Scientist: The target is a DUF1054 family protein from Lactobacillaceae: MFNSNDFKVFDDPTLEGRLKKIREIIDPKFEIIGEELIKKYQPQFDEQLYVHVAKHARRHKNPPPDTWFAISTNKRGYKALPHIEIGLWPESFYLNLSFLAEIDDRQLVVDKLKTLKLYNEKLQISNDHTTSAMNELTEESLQHSLDKYLRTKNKDLVIGFRYSKDSFNYQTMEKDYSIIFDIFSEYNI

The starting minibinder is: DPREQLEGFYKRDHRRARKAGRPNDPESAFEGLRALLEETGYADQYTLEEIQDVVAAMLAAERRAQ

Colleague: Every structure and effect on binding here is a computational judgment of the interface, not a measurement.

Scientist: What happens with phenylalanine in place of Glu4, asparagine in place of Lys11 and methionine in place of Arg18, all in the binder's first helix?

Colleague: Predicted affinity falls sharply. The old side chains form salt bridges with the target's Lys40, Asp182 and Glu186, respectively. Phe4 packs against target Lys40 and Tyr41, but Asn11 and Met18 make no lasting contact. The new packing apparently cannot replace three charge pairs.

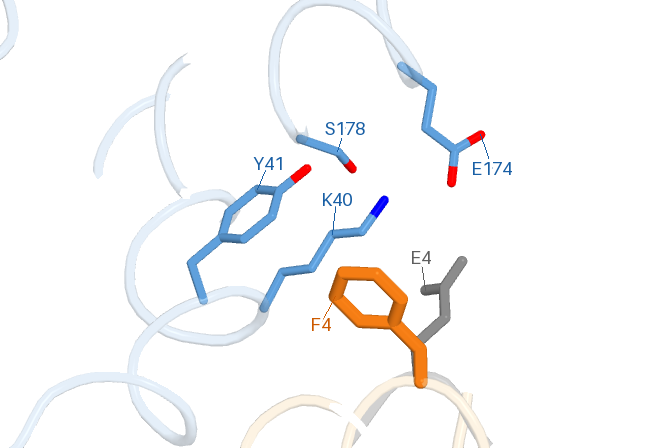
Phenylalanine in place of Glu4 near target Lys40 and Tyr41, with the old side chain gray, the new orange and target residues blue. Here and below, any dashes link polar atoms that lie close in one sampled model; the text counts only contacts that most of the models share.

Scientist: And leucine in place of Arg12, with asparagine in place of both Arg15 and Arg18?

Colleague: That variant is far less likely to bind, by the model, and has no reliable placement. Arg12 normally hydrogen-bonds to the target backbone at Gln42, Pro43 and Phe45 and pairs with Asp46. Arg15 bonds to target Gln44 and Ser185. The shorter, neutral replacements probably cannot sustain this network.

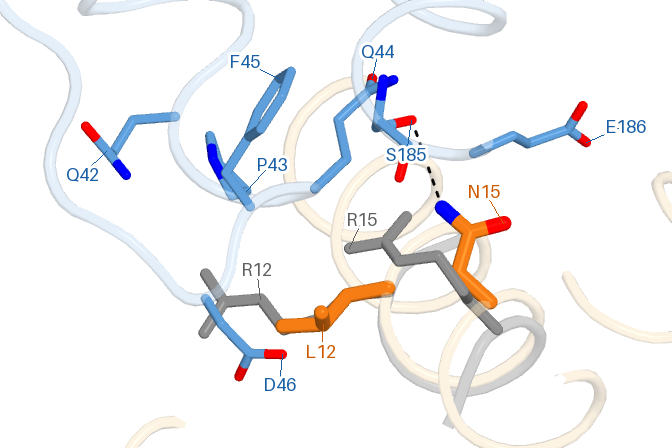
Leucine in place of Arg12 and asparagine in place of Arg15, near target Gln42 through Asp46, Ser185 and Glu186.

Scientist: What about arginine in place of Phe9, glutamate in place of Lys11 and phenylalanine in place of Arg15?

Colleague: Predicted affinity is much lower, and the binding geometry is uncertain. Phe9's ring had rested on target Pro43. Glu11 would face target Asp182 with a like charge, and Phe15 lacks arginine's hydrogen-bond donors, so any swap could contribute.

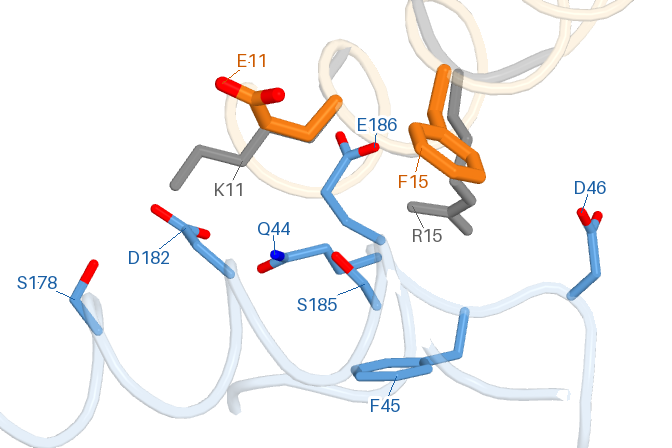
Phenylalanine in place of Arg15 and glutamate in place of Lys11, overlaid on the parent pose near target Asp182 and Ser185.

Scientist: How about alanine in place of His14, asparagine in place of Ala29 and proline in place of the binder's Asp44?

Colleague: Predicted affinity rises, making this the parent sequence. These positions lie in the first helix, second helix and a loop. None holds a steady target contact before or after, so contacts don't explain the gain.

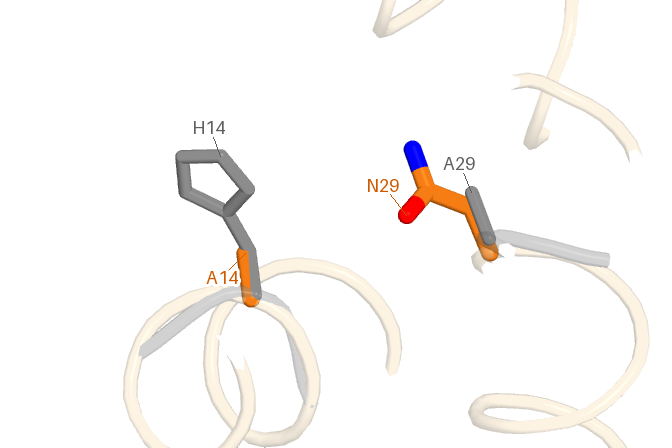
Alanine in place of His14 and asparagine in place of Ala29, with no target residue close enough to show.

Scientist: Next, threonine in place of Gly8, leucine in place of Phe9 and tyrosine in place of Arg12?

Colleague: By the model, binding becomes far less likely, with no dependable pose. Gly8 only grazes target Pro43 and Gln44, leaving little contact to lose. Tyrosine, however, lacks Arg12's charge for target Asp46, and leucine may cover Pro43 less well.

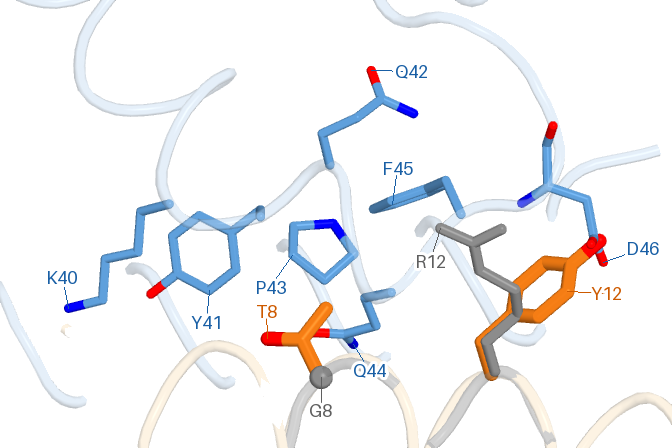
Tyrosine in place of Arg12 and threonine in place of Gly8, overlaid on the parent pose near target Lys40 through Asp46.

Scientist: What of lysine in place of Glu4, and tyrosine in place of both Phe9 and Lys11?

Colleague: Predicted affinity falls steeply, and the model cannot settle the complex. Lys4 could repel target Lys40, while Tyr11 gives up the salt bridge to Asp182. The extra hydroxyl at position 9 can't be judged separately.

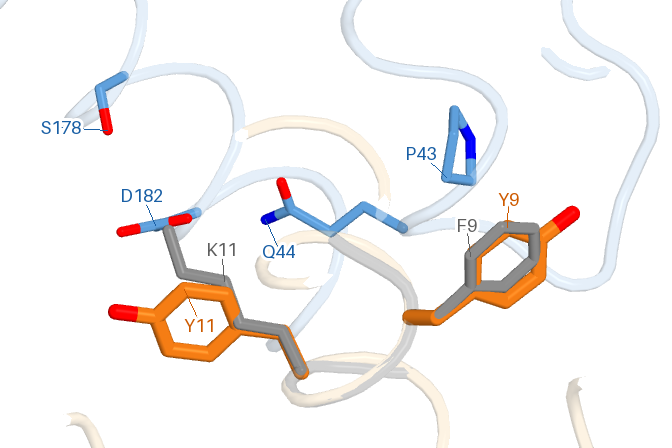
Tyrosine in place of Lys11 and Phe9, overlaid on the parent pose near target Pro43 and Asp182.

Scientist: And leucine in place of both Gly8 and Arg12, with glutamate in place of Arg18?

Colleague: Predicted affinity is far lower, without a trustworthy pose. Leu12 cannot make arginine's side-chain hydrogen bonds, and Glu18 would turn attraction to target Glu186 into repulsion. Those losses could mask whatever Leu8 does.

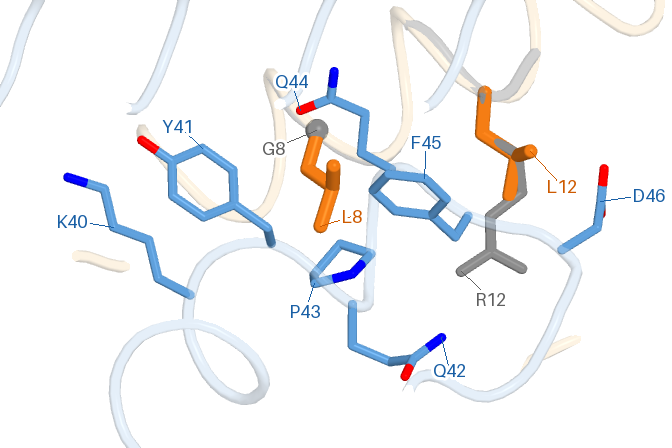
Leucine in place of Arg12 and Gly8, overlaid on the parent pose near target Lys40 through Asp46.

Scientist: Suppose we take alanine in place of Gly8, arginine in place of Lys11 and lysine in place of Arg12?

Colleague: This variant is much less likely to bind, by the model, and its placement is doubtful. The charges are preserved, so shape may matter: lysine lacks the broad guanidinium group with which Arg12 reaches several target backbone oxygens. The other swaps could also contribute.

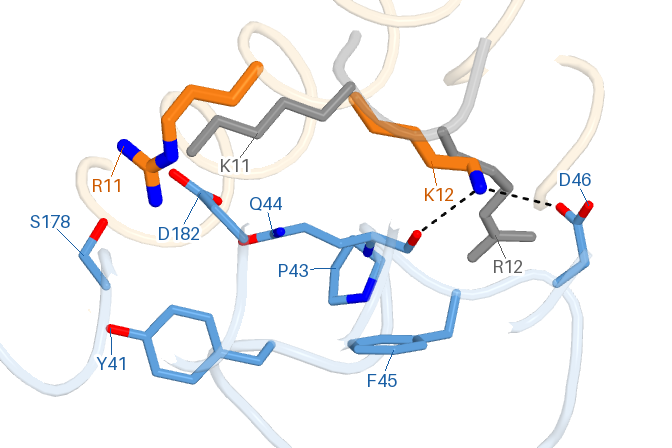
Lysine in place of Arg12 and arginine in place of Lys11, near target Gln44, Asp46 and Asp182.

Scientist: What about leucine in place of Gly8, glutamate in place of Ala61 and alanine in place of Arg64?

Colleague: Predicted affinity is higher, and this becomes the parent sequence. Where glycine scarcely reached the target, Leu8 packs against Tyr41 and Gln44, although Arg12 loses its bond to target Gln42. Positions 61 and 64, in the third helix, make no steady contact either way, so leucine's nonpolar packing is the likeliest explanation.

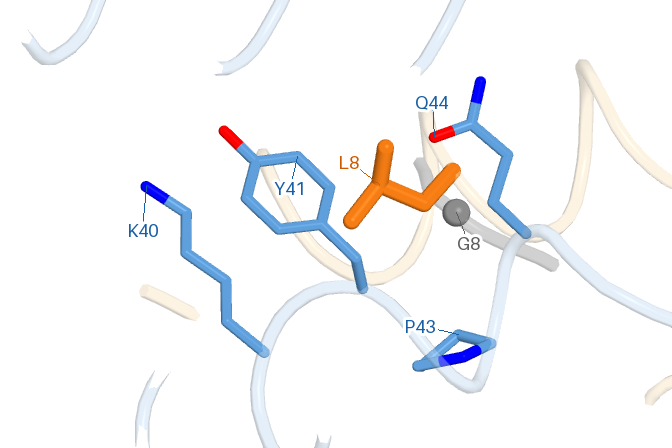
Leucine in place of Gly8, near target Tyr41 and Gln44.

Scientist: Then valine in place of Lys11, methionine in place of Arg15 and leucine in place of Arg16?

Colleague: There is a large fall in predicted affinity, and no convincing pose. Salt bridges from Lys11 to target Asp182 and Arg16 to Asp46 are forfeited, along with Arg15's hydrogen bonds. Nonpolar side chains seem poorly matched to this acidic surface.

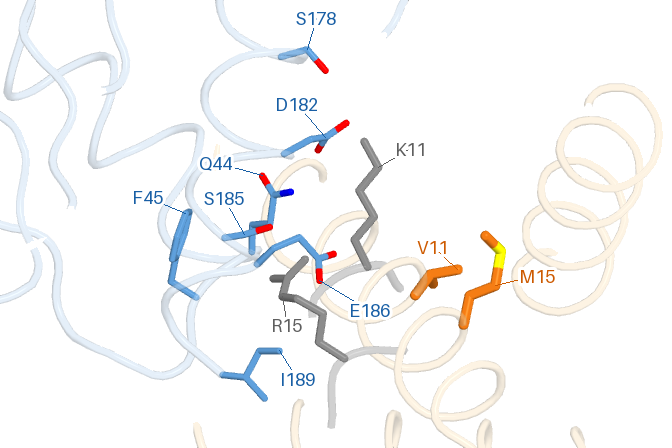
Methionine in place of Arg15 and valine in place of Lys11, overlaid on the parent pose near target Asp182, Ser185 and Ile189.

Scientist: How does it fare with aspartate in place of Leu8, glutamine in place of Phe9 and glutamate in place of Arg18?

Colleague: The model rates binding far less likely and leaves the arrangement unresolved. Polar groups replace the hydrophobic ones covering target Tyr41 and Pro43, probably weakening that packing, and Glu18 again risks repelling Glu186.

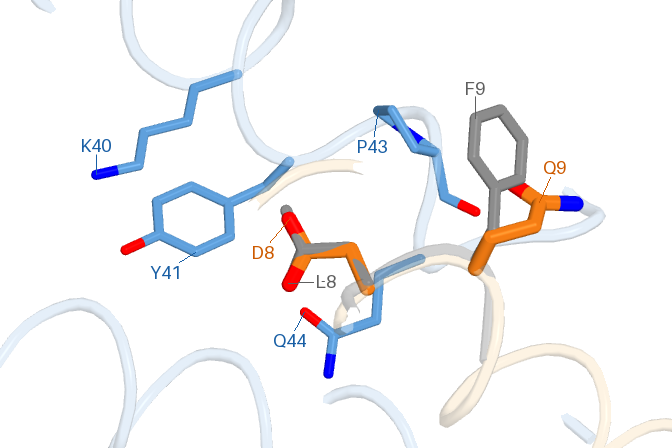
Aspartate in place of Leu8 and glutamine in place of Phe9, overlaid on the parent pose near target Tyr41 and Pro43.

Scientist: And phenylalanine in place of Gln5, lysine in place of Leu8 and tyrosine in place of Arg16?

Colleague: Predicted affinity falls a long way, with the pose uncertain. Gln5 had packed against target Pro43, where a ring may fit differently. Lys8 would bring positive charge near target Lys40, and Tyr16 cannot form the salt bridge to Asp46.

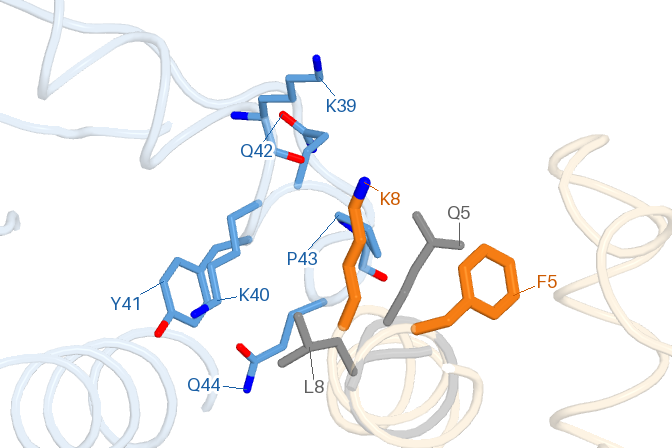
Lysine in place of Leu8 and phenylalanine in place of Gln5, overlaid on the parent pose near target Lys39 through Gln44.

Scientist: What about glycine in place of Leu8, with arginine in place of both Glu31 and Gln52?

Colleague: Predicted affinity is lower. Gly8 loses the packing on target Tyr41, and Lys11 packs less against Asp182, though Arg12 regains contacts with Gln42 and Pro43. Positions 31 and 52, in the second and third helices, stay clear of the target, which points toward the missing leucine.

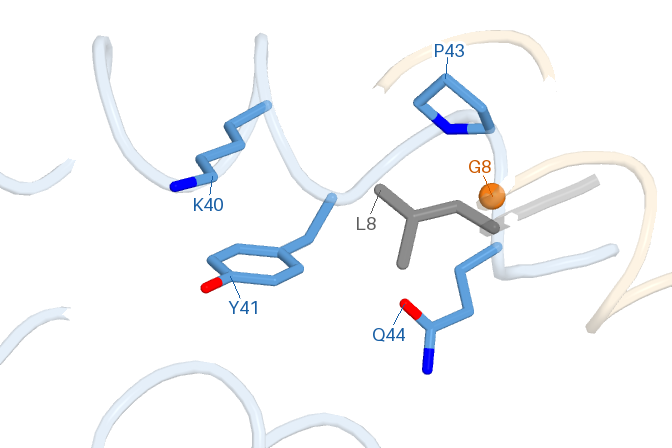
Glycine in place of Leu8, near target Tyr41, Pro43 and Gln44.

Scientist: And glycine in place of Leu8, with isoleucine in place of Glu38 and leucine in place of the binder's Gln45?

Colleague: Predicted affinity falls here too. Gly8 only brushes the target, Arg12 recovers the same contacts, and the other swaps, in the second helix and a loop, make no steady contact. Two declines with different accompanying swaps strengthen the case for Leu8.

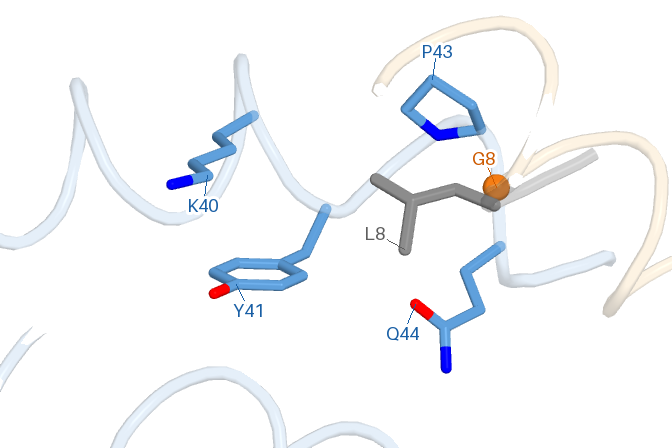
Glycine in place of Leu8, beside target Lys40, Tyr41, Pro43 and Gln44.

Scientist: What happens with proline in place of Leu8, tyrosine in place of Lys11 and leucine in place of Ala65?

Colleague: Binding is much less likely, by the model, which finds no reliable orientation. Proline may distort the contacting helix, and Tyr11 sacrifices the charge pair with target Asp182. Ala65 had no steady contact to lose.

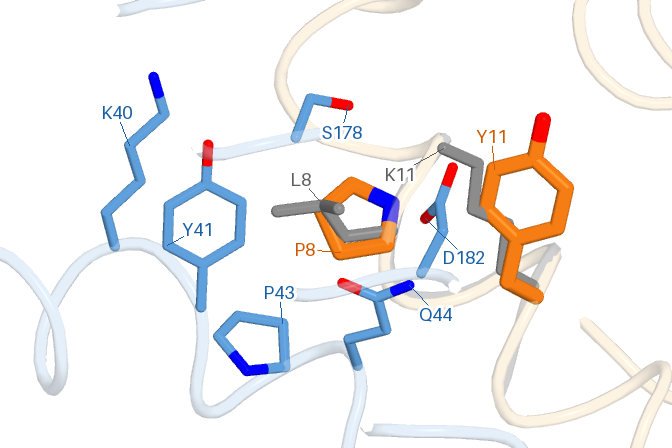
Tyrosine in place of Lys11 and proline in place of Leu8, overlaid on the parent pose near target Tyr41 and Asp182.

Scientist: And leucine in place of Gln5, tryptophan in place of Phe9 and methionine in place of Arg12?

Colleague: Predicted affinity is far lower, with no well-defined complex. Both residues lying against target Pro43 change shape, and methionine offers length without Arg12's charge or hydrogen-bond donors.

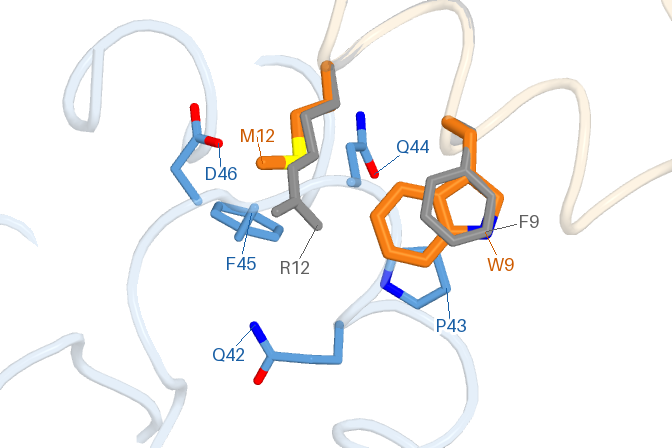
Methionine in place of Arg12 and tryptophan in place of Phe9, overlaid on the parent pose near target Gln42 through Asp46.

Scientist: Which design comes out best overall?

Colleague: The one carrying Leu8, Ala14, Asn29, Pro44, Glu61 and Ala64. Its interface is confidently modelled, and its predicted affinity is far higher than at the start: DPREQLELFYKRDARRARKAGRPNDPESNFEGLRALLEETGYAPQYTLEEIQDVVAAMLAEERAAQ

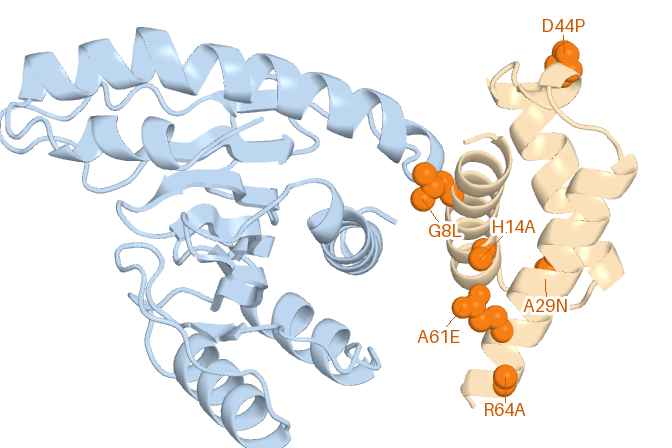
The final complex, with the target pale blue, the binder pale orange and changed side chains as orange spheres.

Scientist: So what does this target want from a binder?

Colleague: The predictions favor one helix combining nonpolar packing with matched charges. Leu8 covers target Tyr41 and Gln44, while Gln5 and Phe9 meet Pro43. Arginines at 12 and 15 bond to the target backbone, with Arg15 also reaching Ser185 and, like Lys19, packing against Ile189. The binder's Glu4 pairs with Lys40, Lys11 with Asp182, Arg12 and Arg16 with Asp46, and Arg18 with Glu186.

They disfavor neutralizing or reversing those charges, replacing Arg12 even with lysine, and putting glycine, proline or a charged residue at position 8. Because the swaps come in groups, each position's individual importance remains an inference.